# Designing a nanobody against a PRC-barrel protein

The target was a PRC-barrel domain containing protein from unclassified Jatrophihabitans.

Target sequence: MDAADLTCELIGRDVLDAAGQRLGRVDSLYRDFDTPDLAFAAVAMIRRGWRRLVFVPLAGATLGEASVMLRCGALLARRAPQVRPGCGLPVEREADLYRHYDIAYRPRERGAARLLTVGQGKHRR

Starting nanobody, numbered sequentially along the chain: QVQLQESGGGLVQAGGSLRLSCAAAGRTASLYRAGWFRQAPGKEREFVGTMNLRSGSTYYADSVKGRFIISRDNAKNTVYLQMNSLKPEDTAVYYCAASSSITLQESDYQYWGQGTQVTVSS

Co-folded model of the target and the binder:
């Protein structure tokens, strides 16, 4: 699957916003249940002295020489839902993530997660 | 700044094979992905398959999986679509497309060829 192939290229790669501002490194990758495409990356950042994973959209993102460039700006990304390393995004926070980036969200039945992990780096907290 | 030219289309009997070529010119080093789309008369353009130009990995629509094979020749900056076991339903104009994006949406493809007609007779 193409999303699985991208894991080797993307995990650990620097993430830049649309203007080239560095956000952090790719920690983990997620696809939406309804598409084979990657939907989000969790980007490892330091926030107030602590490591956090901030979720950013991958739609339209491009590969640079040693980076992945997002279509969104850093200001929007830094305000996005975040989690501690080693934690996934709780299902109940998915709607907030999608709304943050103005992406339509359709909850799955029985509270199932819409975001599915495709790949994850081997980092400790 | 990337130009794509398809070739190899034509008329073929059901069960036959054709190989399409997509030659790329211009600033091809930034391309991440090359793909094939098709449009039958009266229908919307549909995805056929794509290749990650860095890894060589391919991904196909279910309707062509197992019958169509994407390959490439890096020395010639050319991507191929080998179409085997052709059916009348495969009749369409086939388009080559290329992108620097990691995502597969049709809107993520920035460069398009002009198309080549494939007609499969019964």
């Amino acid at each position: 699957m193409d999303a699985a192939d991208l894991t080797c290229e993307l995990i650990g790669r620097d993430v830049l916003d649309a203007a080239g501002q560095r956000l952090g490194r790719v920690d983990s990758l997620y696809r939406d249940f309804d598409t084979p495409d990657l939907a989000f990356a969790a980007v490892a950042m330091i926030r107030r002295g602590w490591r956090r994973l901030v979720f950013v959209p991958l739609a339209g993102a491009t590969l640079g020489e040693a980076s992945v460039m997002l279509r969104c700006g850093a200001l929007l990304a830094r305000r996005a839902p975040q989690v501690r390393p080693g934690c996934g995004l709780p299902v109940e926070r998915e709607a907030d993530l999608y709304r943050h980036y103005d992406i339509a969200y359709r909850p799955r039945e029985r509270g199932a997660a819409r975001l599915l992990t495709v790949g994850q780096g081997k980092h400790r907290r | 700044q990337v130009q794509l030219q398809e070739s190899g289309g034509g008329l073929v009997q059901a069960g036959g094979s054709l190989r399409l070529s997509c030659a790329a010119a211009g600033r091809t080093a930034s391309l991440y992905r090359a793909g094939w789309f098709r449009q039958a008369p009266g229908k919307e353009r549909e995805f056929v398959g794509t290749m990650n130009l860095r890894s060589g990995s391919t991904y196909y629509a279910d309707s062509v999986k197992g019958r169509f094979i994407i390959s490439r020749d890096n020395a010639k900056n050319t991507v191929y679509l080998q179409m085997n076991s052709l059916k009348p339903e495969d009749t369409a104009v086939y388009y080559c497309a290329a992108s620097s994006s990691i995502t597969l949406q049709e809107s993520d493809y920035q460069y398009w060829g002009q198309g080549t007609q494939v007609t499969v007779s019964s």

All structures and binding outcomes here came from computation, not measurement.

## CDR3 and the target's loops

The first mutant combined L104F and Q105K in the nanobody's CDR3. L104 had rested against target D37 and hydrogen-bonded to it through the backbone, while Q105 bonded to the same aspartate. The pair was predicted to bind far better and became the incumbent. F104 kept its predecessor's contacts and also reached target P36, whereas K105 only grazed D37. An aromatic ring suits a proline, and lysine suits acidic surroundings, but either mutation could have driven the gain.

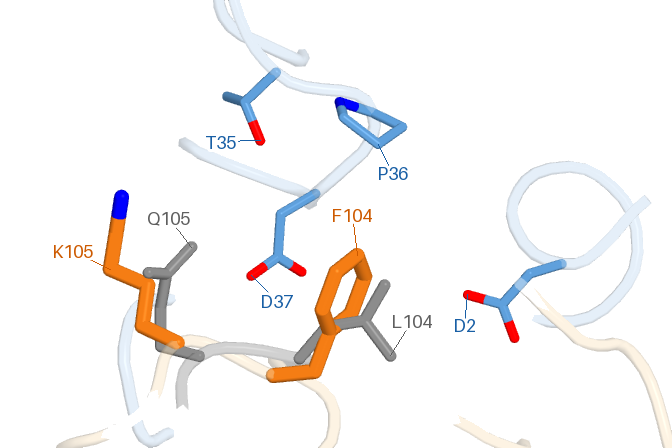
L104F and Q105K near target P36 and D37, with old side chains gray, new ones orange and target residues blue. Throughout, dashed lines are the polar contacts of just the one model drawn; the discussion ignores those that don't recur across predictions.

Next came S101N, T103L and D108A. S101 had touched target G60, and T103 had nestled among target D37, L38, L58 and A59. Both T103 and D108 bonded to the G60 backbone, and D108 also paired with target R71, despite lying near acidic D37. Predicted binding was worse. N101 still touched G60, but L103 lost A59 and the hydrogen bond, and A108 made no lasting contact. Removing both polar links to G60 was a plausible cause.

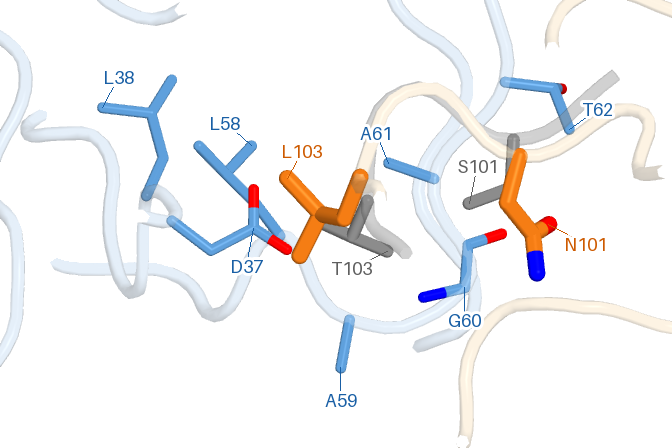
T103L and S101N beside target D37, L38 and L58 to T62.

## CDR1 and the target's N-terminus

A29D and R33Y changed an alanine with no steady target contact and an arginine salt-bridged to target D2. This mutant was predicted to bind worse than the incumbent. D29 stayed out of contact, Y33 merely brushed target L6, and binder N52 lost its hydrogen bond to D2. Trading positive charge for negative may have been unfavorable against this acidic region.

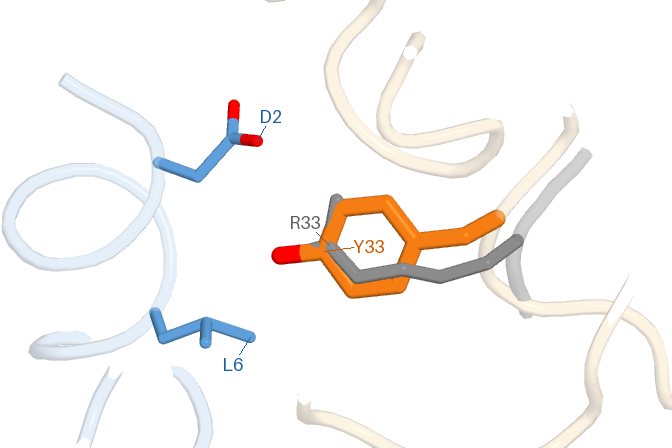
R33Y near target D2 and L6.

## The hydrophobic patch and its edges

I102L was paired with D108K. I102 had sat against target L6, L10, A61 and L63, joining A61 backbone to backbone, while D108 had held target G60 and R71. The prediction was for far worse binding, and no reliable pose emerged. Leucine branches differently from isoleucine and may have fitted the patch poorly, or lysine may have been repelled by R71.

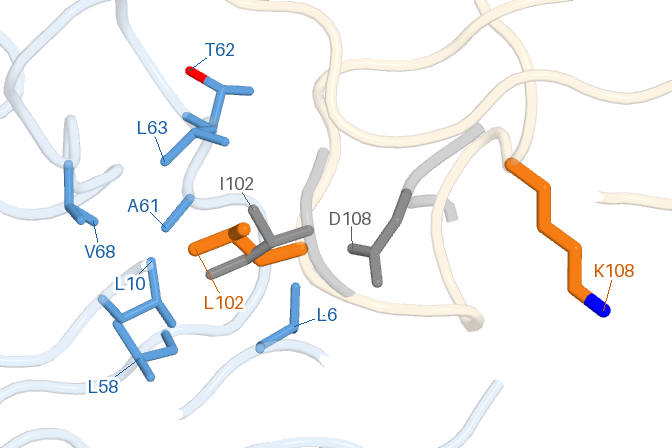
I102L and D108K with target L6, L10, L58, A61, L63 and neighbors.

R54G and S101I followed. R54, in CDR2, had formed a salt bridge with target E9, though close to positively charged target R13, and S101 had lain against target G60. This mutant was also predicted to bind far worse. Its placement was too uncertain to read contacts from, but glycine could not replace the salt bridge, and isoleucine may have crowded the target's loop.

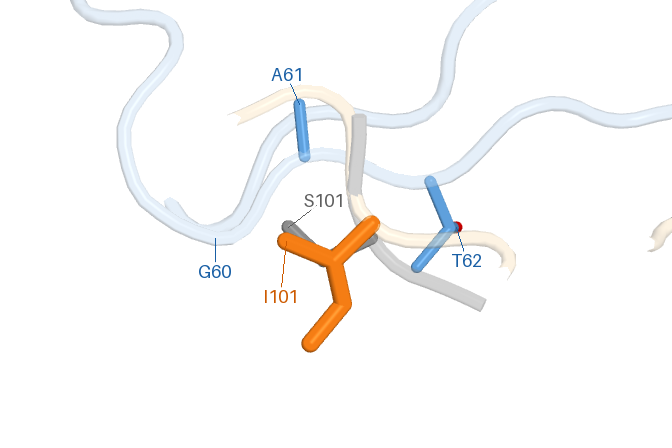
S101I beside target G60, A61 and T62.

Another mutant carried N52D, S101H and I102N, altering the hydrogen bond to target D2, the contact with target G60 and the hydrophobic anchor, respectively. Far worse binding was predicted, again without a dependable pose. A polar asparagine among leucines, an aspartate facing D2 and a bulky histidine were all possible liabilities.

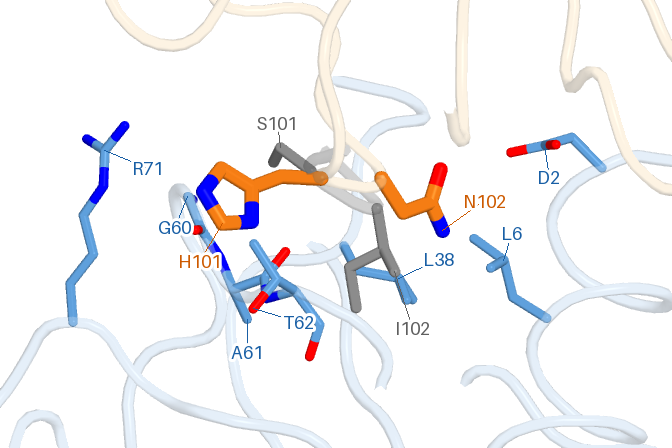
I102N and S101H laid onto the incumbent's pose, with target L6 and G60 to T62 among the residues drawn.

## Position 52 and the acidic helix

R33Y returned, now with N52R. Both original residues had engaged target D2, R33 by a salt bridge and N52 by a hydrogen bond. The combination was predicted to bind better and became the incumbent, retaining F104 and K105. R52 lay along target M1, D5 and L6, bonded to the D2 backbone and formed a salt bridge with D5, while Y33 only skimmed M1. Since R33Y had also appeared in a losing mutant, arginine's reach and charge at 52 seemed the likelier benefit.

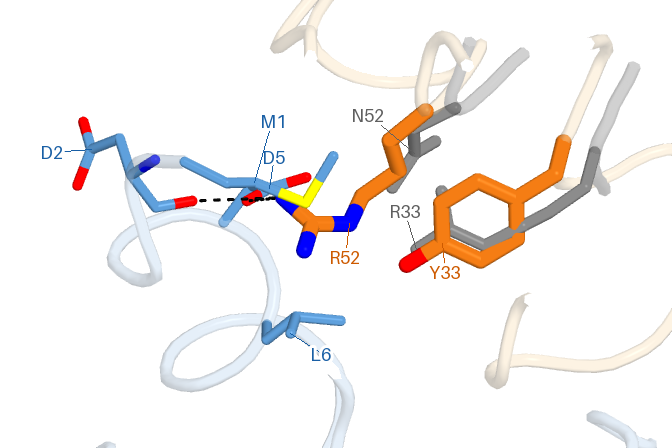
N52R and R33Y beside target M1, D2, D5 and L6.

R52N reversed that substitution, alongside S101P. R52 had supplied the D5 salt bridge, and S101 had touched target G60 and bonded to the target A61 backbone. Predicted binding became far worse, with no trustworthy pose. Besides the loss of arginine's charge, proline lacks serine's hydrogen-bond donors and might have distorted the loop next to binder I102.

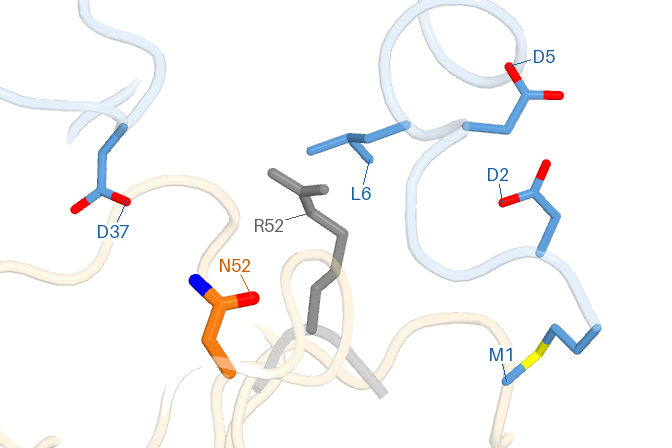
R52N with target M1, D2, D5, L6 and D37.

## Around the rim of the interface

A29D was then combined with D108F. A29 still had no steady contact, and D108 now simply sat near the like charge of target D37. The mutant was predicted to bind worse. F108 settled against target A59, G60 and R71, but binder K105 lost links it had by then formed to target D37 and L38. D29 touched nothing consistently, so its presence in another loser raised a suspicion that contacts could not explain.

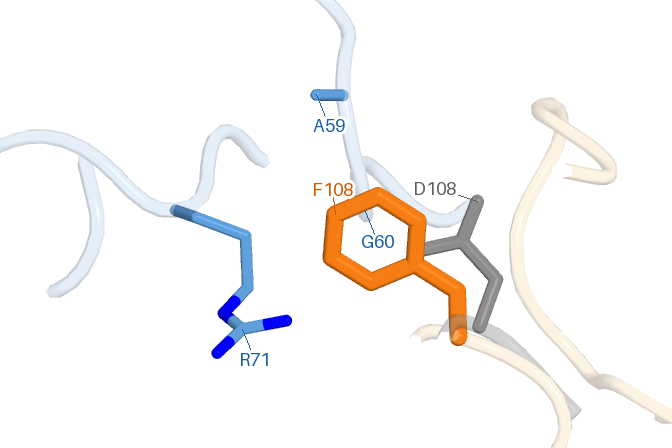
D108F beside target A59, G60 and R71.

Y33H and S57D replaced a tyrosine that grazed target M1 and a serine bonded to the target D2 backbone. Together they were predicted to bind far worse. Neither new residue held a contact, and binder R52 lost its links to target M1, D2 and D5. An aspartate beside the acidic N-terminus probably caused repulsion, although the histidine may have contributed.

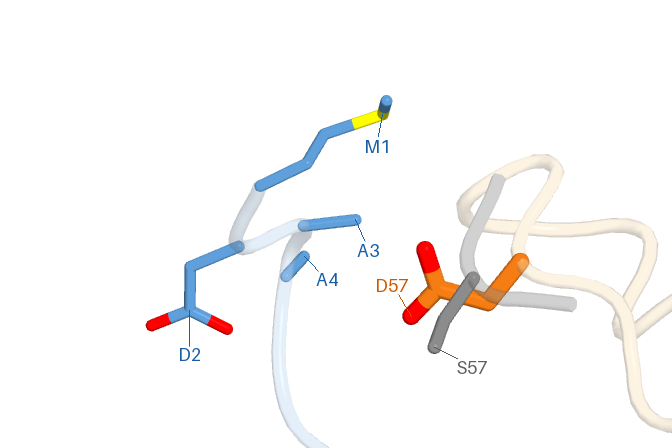
S57D near target M1, D2, A3 and A4.

Y59F came with T103L. Y59 had rested on target M1 and P36, and T103 had retained its hydrogen bond to the target G60 backbone. Here too the prediction was far worse binding, and the pose was unresolved. Each mutation removed a hydroxyl, but only threonine's had an identified target partner, which pointed tentatively to position 103.

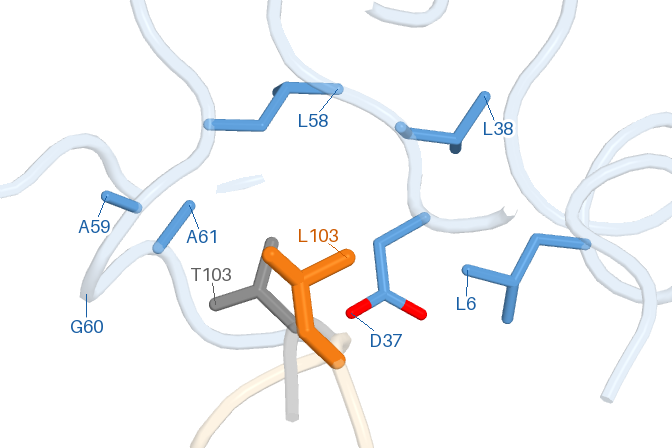
T103L among target D37, L38 and L58 to A61.

## The flanks of CDR3

S100E, S107A and D108F were tried together. S100 had only brushed target A61 and T62, S107 had no stable contact, and D108 lay near target D37. Predicted binding was essentially unchanged, so the incumbent stayed. E100 grazed T62, A107 remained out of contact, and F108 again covered target A59, G60 and R71. Binder K105 again lost its links to D37 and L38, perhaps offsetting the new packing.

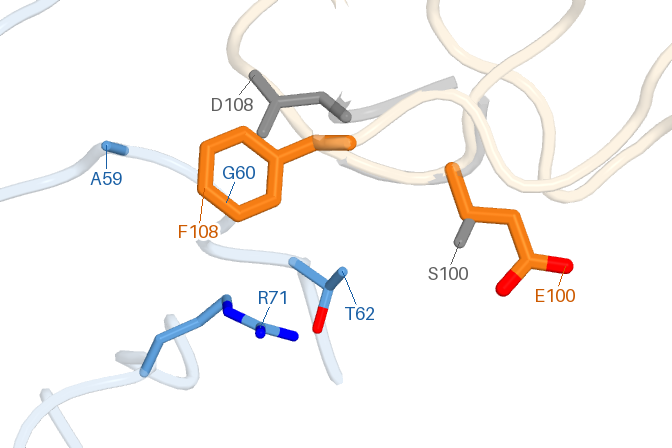
D108F and S100E near target A59, G60, T62 and R71.

A related mutant joined S100E and D108F with S99T, at another serine lacking steady target contact. It was predicted to bind better, and all three mutations entered the incumbent. F108 packed as before and E100 remained peripheral. Binder R52 gave up target M1 but gained a salt bridge to target E9, against which binder Y32 now packed. T99 made no lasting contact, so the advantage over the preceding mutant may have come from loop shape, through adding T99 or keeping S107.

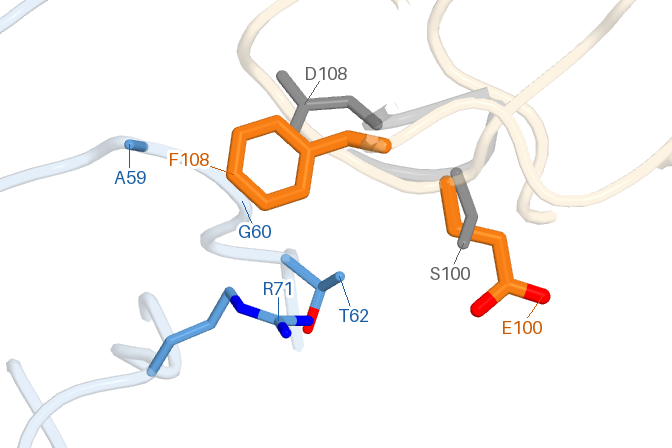
D108F and S100E with target A59, G60, T62 and R71.

## CDR2 and CDR3 together

R52I, S55Y and T103I altered both loops. R52 had bridged target D2 and E9, S55 had bonded to D2 and touched target D5, and T103 had bonded to target G60. The mutant was predicted to bind far worse. I52 lost steady contact, Y55 bonded to E9 instead, and binder Y32 let go of E9. Like leucine earlier, I103 lost target A59 and the G60 bond. Hydrophobic side chains apparently could not replace these polar links.

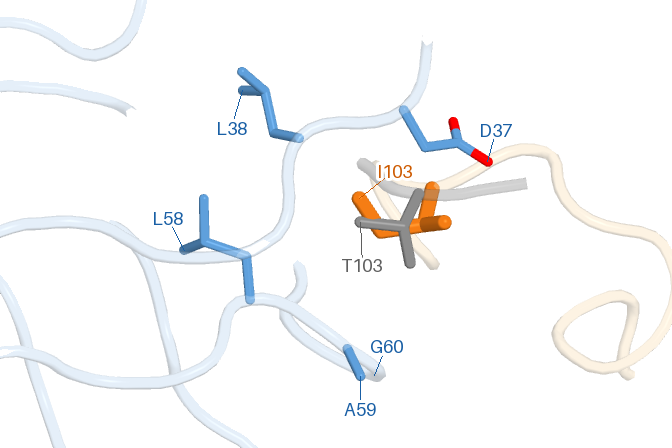
T103I among target D37, L38, L58, A59 and G60.

R52N and F108E replaced the arginine spanning target D2 and E9 and the ring lying on target A59, G60 and R71. Worse binding was predicted. E108 bonded to the G60 backbone and paired with R71, but N52 only brushed target L6, suggesting that the new links did not repay the lost salt bridges and packing. The milder decline also hinted that S101P had contributed to the earlier R52N result.

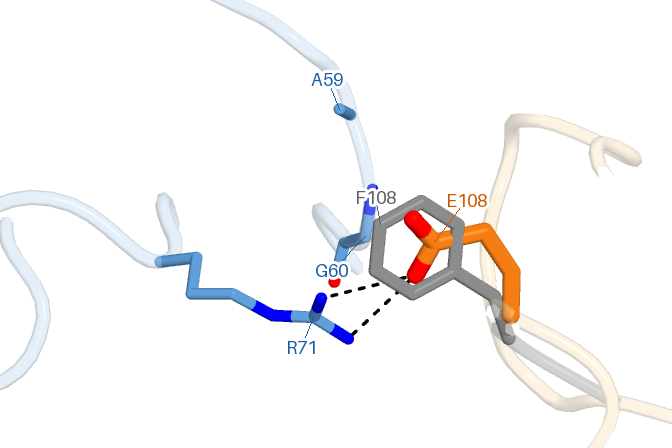
F108E beside target A59, G60 and R71.

## The complete interface

The best design carried R33Y, N52R, S99T, S100E, L104F, Q105K and D108F. It was predicted to bind far better than the starting nanobody, with a confidently modelled interface.

Final sequence: QVQLQESGGGLVQAGGSLRLSCAAAGRTASLYYAGWFRQAPGKEREFVGTMRLRSGSTYYADSVKGRFIISRDNAKNTVYLQMNSLKPEDTAVYYCAATESITFKESFYQYWGQGTQVTVSS

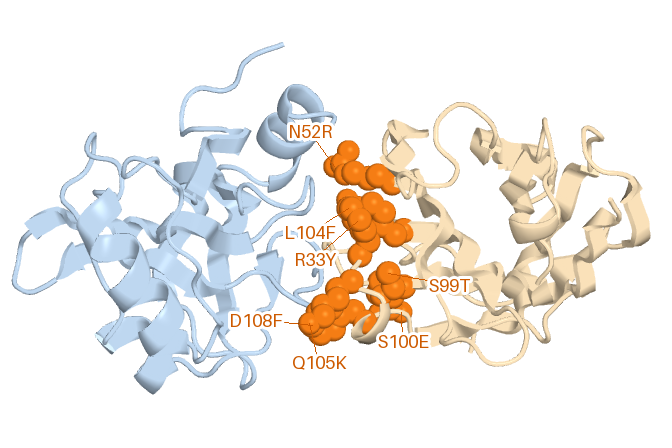
The final complex, with the target pale blue, the binder pale orange and side chains that differ from the start as orange spheres.

Against this target, the predictions favored positive and hydrogen-bonding side chains facing the acidic N-terminus. Binder R52 and R54 supplied salt bridges, supported by Y32 on target E9 and by S55 and S57 on target D2. In CDR3, they favored a small serine at 101, isoleucine at 102 against target A61 and L63, and threonine at 103, which both packed and bonded to target G60. Phenylalanine was accommodated at 104, by target D37, and at 108, by target R71, though the latter helped only in one combination.

The predictions disfavored mutants that added aspartate at binder positions 29, 52 or 57, removed R52 or R54, replaced S101 or I102, or made 103 purely hydrophobic. Because every mutant carried several mutations, these preferences applied to combinations, and no single substitution's effect was established.